Client: The target is chorismate mutase from Enterococcaceae: MLSQDRQRIDEIDEQIVSLLEERYDCVSHIAKIKKDNHIPVFDKTREEAVLEKIRQMVSNEDYADSIVETFNQIMMVSKDYQKSK

The starting antibody Fv is: VH: QVHLVQSGSELKKPGASVKVSCKASGYTVTLYAIKWVRQAPGQGLEWMGWINTYAGKPAYAQGFTGRFVFSLDTSVDTAFLEISSLKTEDTGIYYCATRFDVFIDGRLARKESKHVWGRGTLVTVSS VL: QSVLTQPPSASGTPGQSVNISCSGSSSNIGNHWVYWYQQLPGTAPKLLIYRNDERPSGVPDRFSGSKSDTSASLAISGLRSEDEADYYCATGDNRPSNRLFGGGTKLTVL

Computed backbone of the complex, before any changes:
Amino acid sequence: MLSQDRQRIDEIDEQIVSLLEERYDCVSHIAKIKKDNHIPVFDKTREEAVLEKIRQMVSNEDYADSIVETFNQIMMVSKDYQKSK
Amino acid sequence: QVHLVQSGSELKKPGASVKVSCKASGYTVTLYAIKWVRQAPGQGLEWMGWINTYAGKPAYAQGFTGRFVFSLDTSVDTAFLEISSLKTEDTGIYYCATRFDVFIDGRLARKESKHVWGRGTLVTVSS
Amino acid sequence: QSVLTQPPSASGTPGQSVNISCSGSSSNIGNHWVYWYQQLPGTAPKLLIYRNDERPSGVPDRFSGSKSDTSASLAISGLRSEDEADYYCATGDNRPSNRLFGGGTKLTVL
């Protein structure tokens, strides 16, 4: 009964993991370019603008706050990862 | 500080067109989606749809996929609603609305988000 | 298609409480957040309640929302003459990027 939804979620999670790895590759490359060019890595105003861009991508408004908060956490964890390198 | 400034009342004949403006004041229009809501005289609110102002991509509610066009001019921070082939039943007040988020300690503070409406533009379609 | 049904009118006396109902279905209220808007005469709507029962900052706590199954309710306690307005419930439905408004309830404070 729940197995179809759980299987679909497992498939979705595999895709999400793959996209997160790809995202980390991009963020790491941008961080290296900024470091090599002495550009500040983090910009709070730009980060908030990115989150509003994410909100506009969401078609089901019920999910909007949760998706924005999820991406905020993705960005925060990614930022912490870059700082630890 | 931030608000939506809508254009003034319009009086039109059936078959004409009208273009209602919604100017973002105090911020850059591409930051937040613009929603459109209609209210016929003595009636309730009716969802028309919205426009993704970053991508310039509209989404229309059922019943508004024909004569209604949402558009954007980012050079003047203004969203537009254009209604073609006007009918008398298009008479009503047309509102634009948006939502501004607030982040506190890196977290979305939903209670602090601003829900902003324009004053509305009355469009009267009469022979 | 989907319809949110509100009583066309409601009334109360100053100091009392009033409830305004909003009836829908599993495809709207049952699966989606409910919002409530106040529209004072001659003005644009103002958000009172979001996510079924949460209030934006600046909305008095005498306004409260609730949801059960396919119905929602707006409660107004400590009724005041300035609460005389039209009240609308709203929700999404299963169609992408779609929203529904109830027909509105005119509240009279006697």

Consultant: Every structure and effect on binding here is a computed prediction, presumably a reasonable guess, but not a measurement.

Client: Numbering sequentially along each chain, how would you describe the impact of N to L at VL position 31?

Consultant: Negligible, most likely. Both side chains only graze target D62 in the model, so the starting sequence remains the working design.

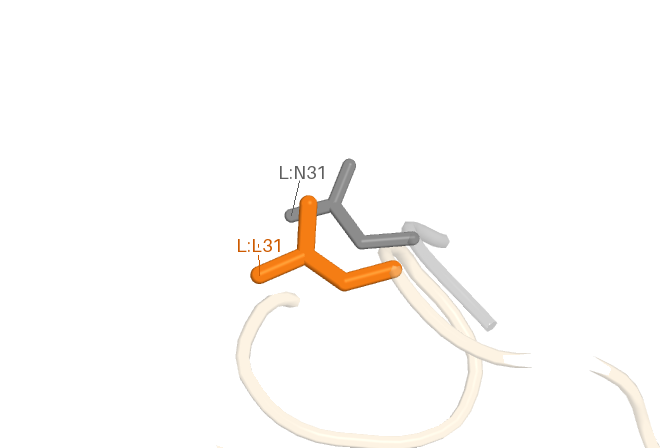
VL N to L at position 31, with no target residue near enough to draw; close-ups show old side chains gray, new ones orange and target residues blue. The close-ups each come from a single predicted structure, whose polar contacts are dashed; the text goes by what most predictions agree on, which may be fewer bonds.

Client: Does a candidate with A to G at VH position 33 and Y to I at VH position 54 bind more tightly?

Consultant: No, predicted binding is far weaker. VH A33 rests against target Q56 and VH Y54 against target K53, whereas the candidate has no reliable placement. Smaller side chains may lose that packing, but either swap could be responsible.

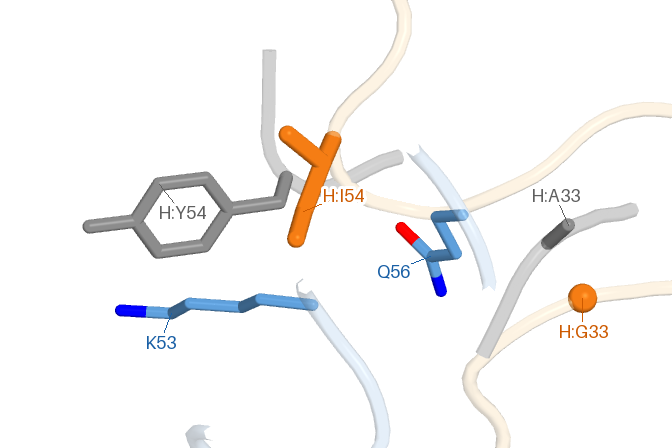
VH A to G at position 33 and Y to I at position 54, with target K53 and Q56.

Client: My colleague thinks W to Y at VH position 50 with R to Y at VH position 99 weakens binding. Is that true?

Consultant: No, predicted binding is comparable. VH position 50 loses faint contacts with target Q56 and V58. VH Y99 still lies against target R55, shedding both a like-charge pairing with it and a salt bridge to target D65. VH R110 picks up that bridge, perhaps compensating.

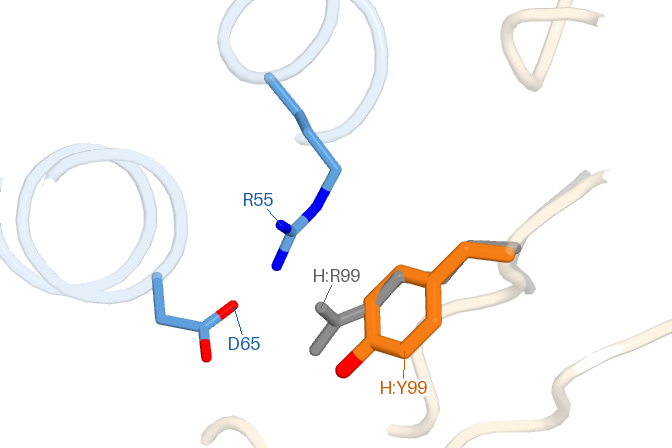
VH R to Y at position 99, with target R55 and D65.

Client: Would you expect R to N at VH position 110 to help engagement?

Consultant: No, modelled engagement seems unaffected. Asparagine keeps the packing against target D65 and loses the salt bridge to target E69, which VH R107 takes over.

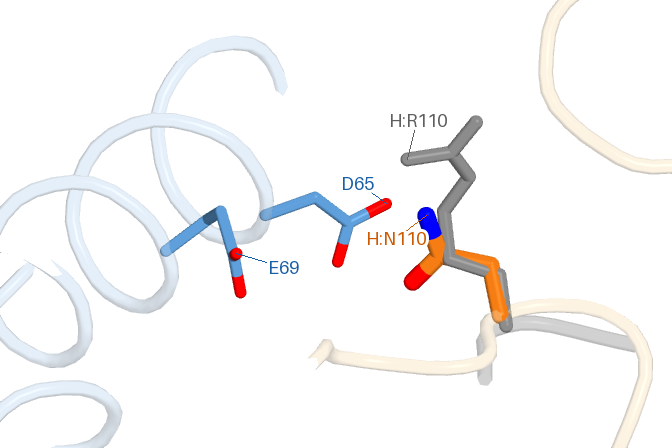
VH R to N at position 110, with target D65 and E69.

Client: What is the impact of L to D at VH position 108?

Consultant: Strongly negative, the prediction says. The leucine lies against target D65 and E69, and with aspartate no dependable complex emerges. An acid placed beside two acids is probably repelled.

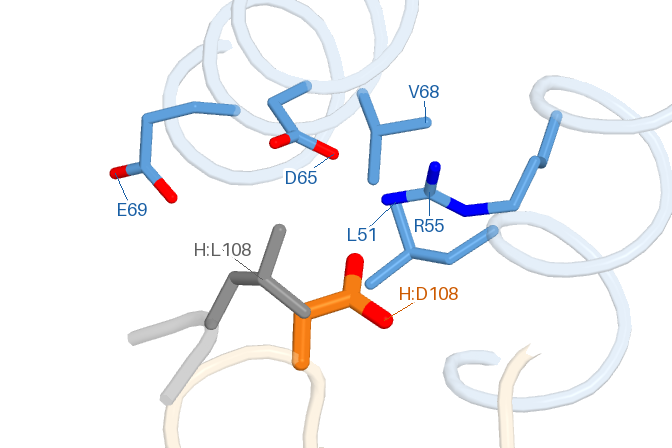
VH L to D at position 108, with target L51, R55, D65, V68 and E69.

Client: Does D to E at VH position 101 with G to R at VH position 106 tighten binding?

Consultant: No, computed binding is much weaker. VH D101 forms a salt bridge with target R55 beside target E52, and the VH G106 backbone hydrogen-bonds to target N72. The candidate finds no convincing fit. A longer acid or the loss of flexible glycine might disturb CDR-H3.

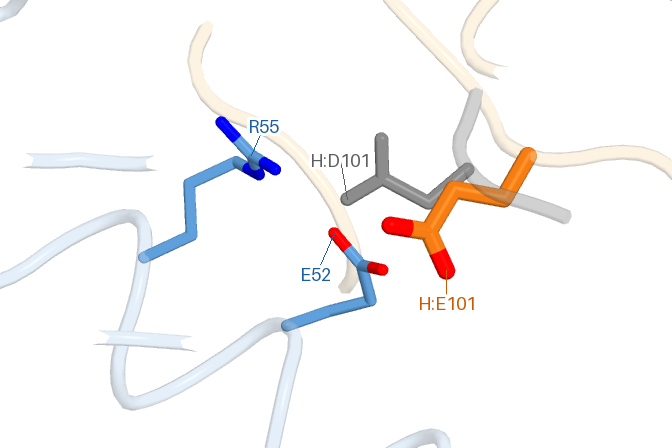
VH D to E at position 101, overlaid on the earlier design's pose, with target E52 and R55.

Client: My colleague expects poorer binding from I to T at VH position 51 with T to L at VH position 53. Do you agree?

Consultant: Yes, it is predicted to be far poorer. VH I51 only brushes target Q56, but VH T53 hydrogen-bonds to it through both backbone and side chain. The candidate cannot be placed with confidence. Losing that hydroxyl is a plausible cause, though neither swap is isolated.

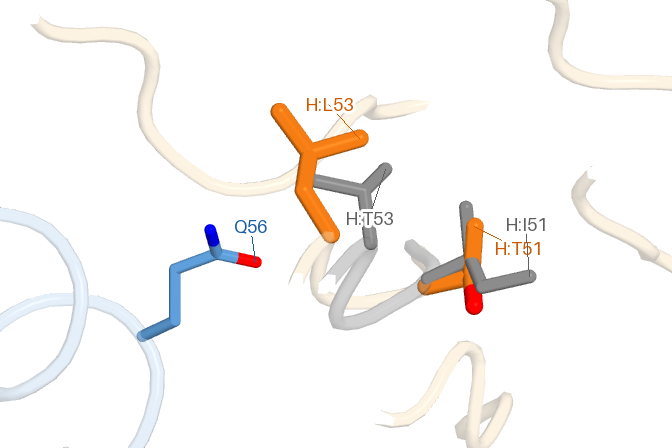
VH I to T at position 51 and T to L at position 53, overlaid on the earlier design's pose, with target Q56.

Client: Would R to A at VH position 110 with W to Y at VL position 33 help?

Consultant: Yes, it is expected to help, and this becomes the working design. VH A110 gives up the salt bridge to target E69, while VH L108 trades packing on that residue for a backbone hydrogen bond. VL Y33 keeps its packing and its own backbone's bond to target D62, but loses tryptophan's bond to the D62 backbone. These contacts don't readily explain the gain.

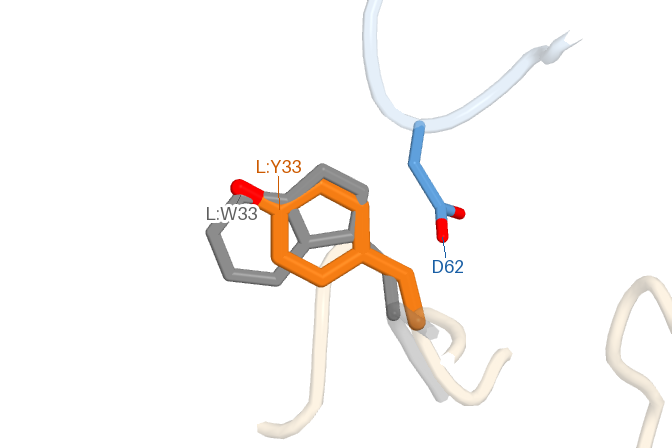
VL W to Y at position 33, with target D62.

Client: How would you describe the impact of R to K at VL position 99?

Consultant: Negligible, by the prediction, so arginine stays. Its salt bridge to target E61 fades to a glancing contact with lysine, suggesting that this bridge is dispensable.

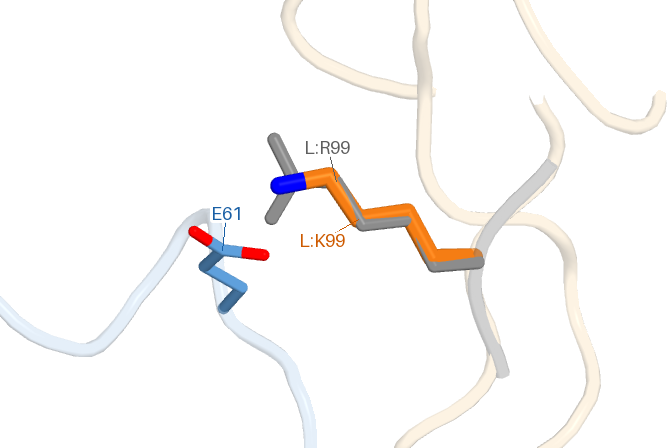
VL R to K at position 99, with target E61.

Client: Does the candidate with H to R at VL position 32 bind more tightly than the working design?

Consultant: Yes, it is modelled to bind more tightly, and the swap is kept. Histidine hydrogen-bonds to target D62 and packs against it. Arginine retains the packing, forms a salt bridge there and hydrogen-bonds to target N60. Its reach and positive charge probably suit this acidic patch.

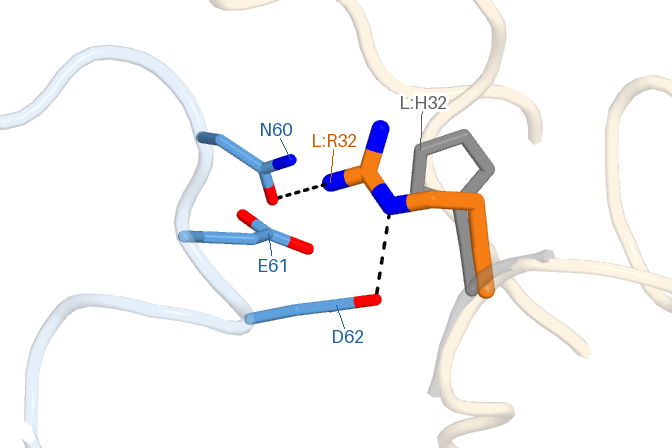
VL H to R at position 32, with target N60, E61 and D62.

Client: My colleague suspects F to K at VH position 100 with D to S at VH position 101 weakens binding. What is your opinion?

Consultant: No, predicted binding is stronger, and both swaps join the working design. VH K100 just brushes target E52, where phenylalanine has no lasting contact. VH S101 replaces the salt bridge to target R55 with hydrogen bonds to target E52 and R55, and VH F103 gains packing against target V68. Removing an acid beside E52 may relieve repulsion, though the credit belongs to the pair.

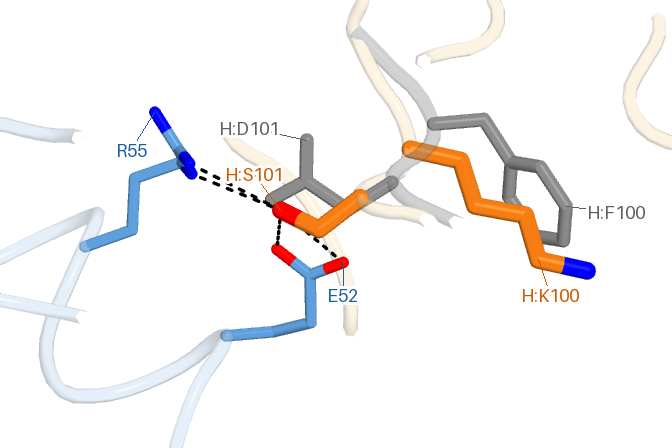
VH F to K at position 100 and D to S at position 101, with target E52 and R55.

Client: Would you expect R to K at VH position 99 to help?

Consultant: No, computed engagement is about the same, so arginine stays. Lysine loses the salt bridge to target E61 but keeps the one to target D65, and it still sits near the like charge of target R55.

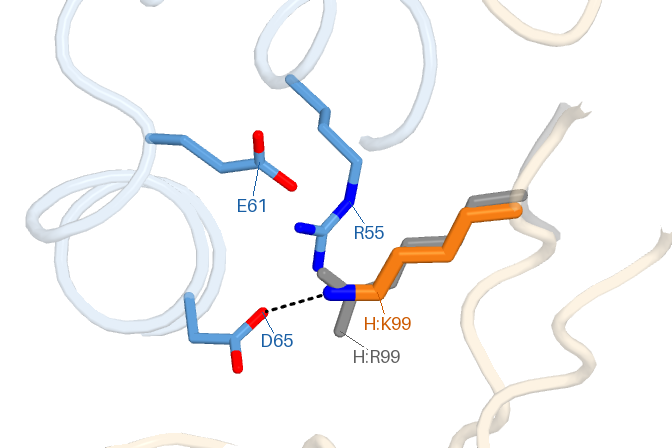
VH R to K at position 99, with target R55, E61 and D65.

Client: What is the impact of Y to R at VH position 32 with R to H at VL position 32?

Consultant: Negative, most likely, in the model. VH R32 adds a salt bridge to the existing packing on target E52, but VL H32 forfeits the bridge to target D62 and the bond to target N60. Undoing the earlier VL gain probably contributes; the VH swap's own effect is unknown.

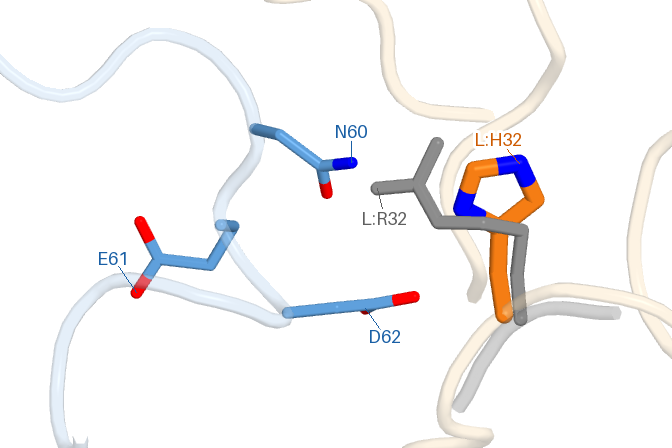
VL R to H at position 32, with target N60, E61 and D62.

Client: Does W to Q at VH position 50 give tighter binding?

Consultant: No, predicted binding is essentially unchanged, and tryptophan stays. Its packing against target Q56 disappears, while the VH A33 backbone gains a hydrogen bond to that residue, possibly offsetting the loss.

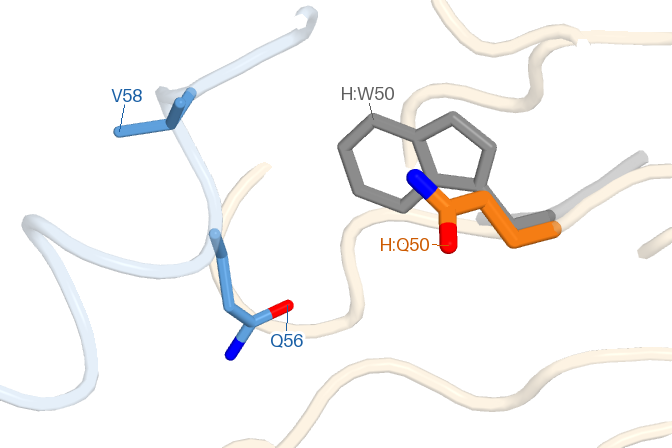
VH W to Q at position 50, with target Q56 and V58.

Client: Is my colleague right that A to Q at VH position 33 with R to N at VH position 107 binds more poorly?

Consultant: Yes, expected binding is far poorer. VH Q33 still meets target Q56, but VH N107 loses the salt bridge to target E69. Nearby, VH F103, G106 and L108 lose contacts with target V68, N72 and D65 respectively, though L108 now rests on N72. CDR-H3 seems to shift, and either swap might cause that.

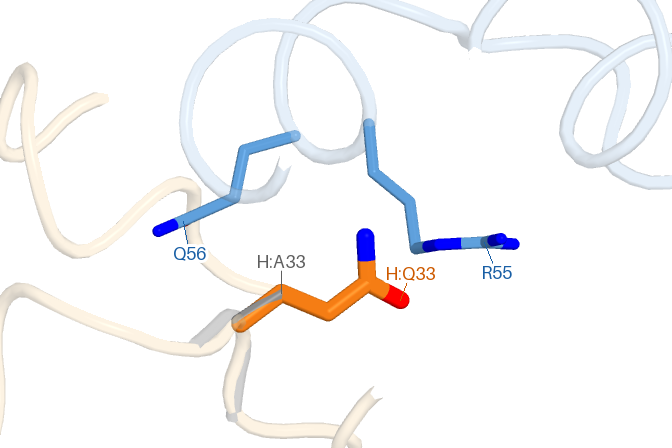
VH A to Q at position 33, with target R55 and Q56.

Client: Which design is best overall?

Consultant: The working design with VH K100, S101 and A110 and VL R32 and Y33, which has a confidently modelled interface and is predicted to bind far better than the start: VH: QVHLVQSGSELKKPGASVKVSCKASGYTVTLYAIKWVRQAPGQGLEWMGWINTYAGKPAYAQGFTGRFVFSLDTSVDTAFLEISSLKTEDTGIYYCATRKSVFIDGRLAAKESKHVWGRGTLVTVSS VL: QSVLTQPPSASGTPGQSVNISCSGSSSNIGNRYVYWYQQLPGTAPKLLIYRNDERPSGVPDRFSGSKSDTSASLAISGLRSEDEADYYCATGDNRPSNRLFGGGTKLTVL

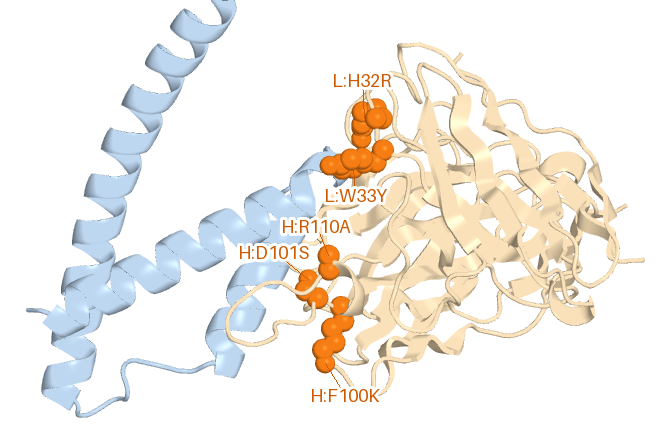
The final complex, with the target pale blue, the binder pale orange and side chains that differ from the start as orange spheres.

Client: What does this target want from a binder?

Consultant: The predictions favor positive side chains facing its acids, most clearly VL R32 at target D62. The best model also pairs VL R51 and VH R99 with target D65, and VH R107 with target E69. Beside target E52 and R55, they favor small, neutral VH S101, at least together with VH K100. Target Q56 takes hydrogen bonds from VH T53 and the VH T30 and L31 backbones, while aromatic VH F103 covers target E48, L51 and V68.

Not every salt bridge appears necessary, since VH position 110 and VL position 99 can give theirs up. The predictions argue against aspartate at VH position 108. More tentatively, because these swaps come in pairs, they favor keeping VH A33 and G106 as they are, along with the hydroxyl of VH T53, the ring of VH Y54 and the charge of VH R107.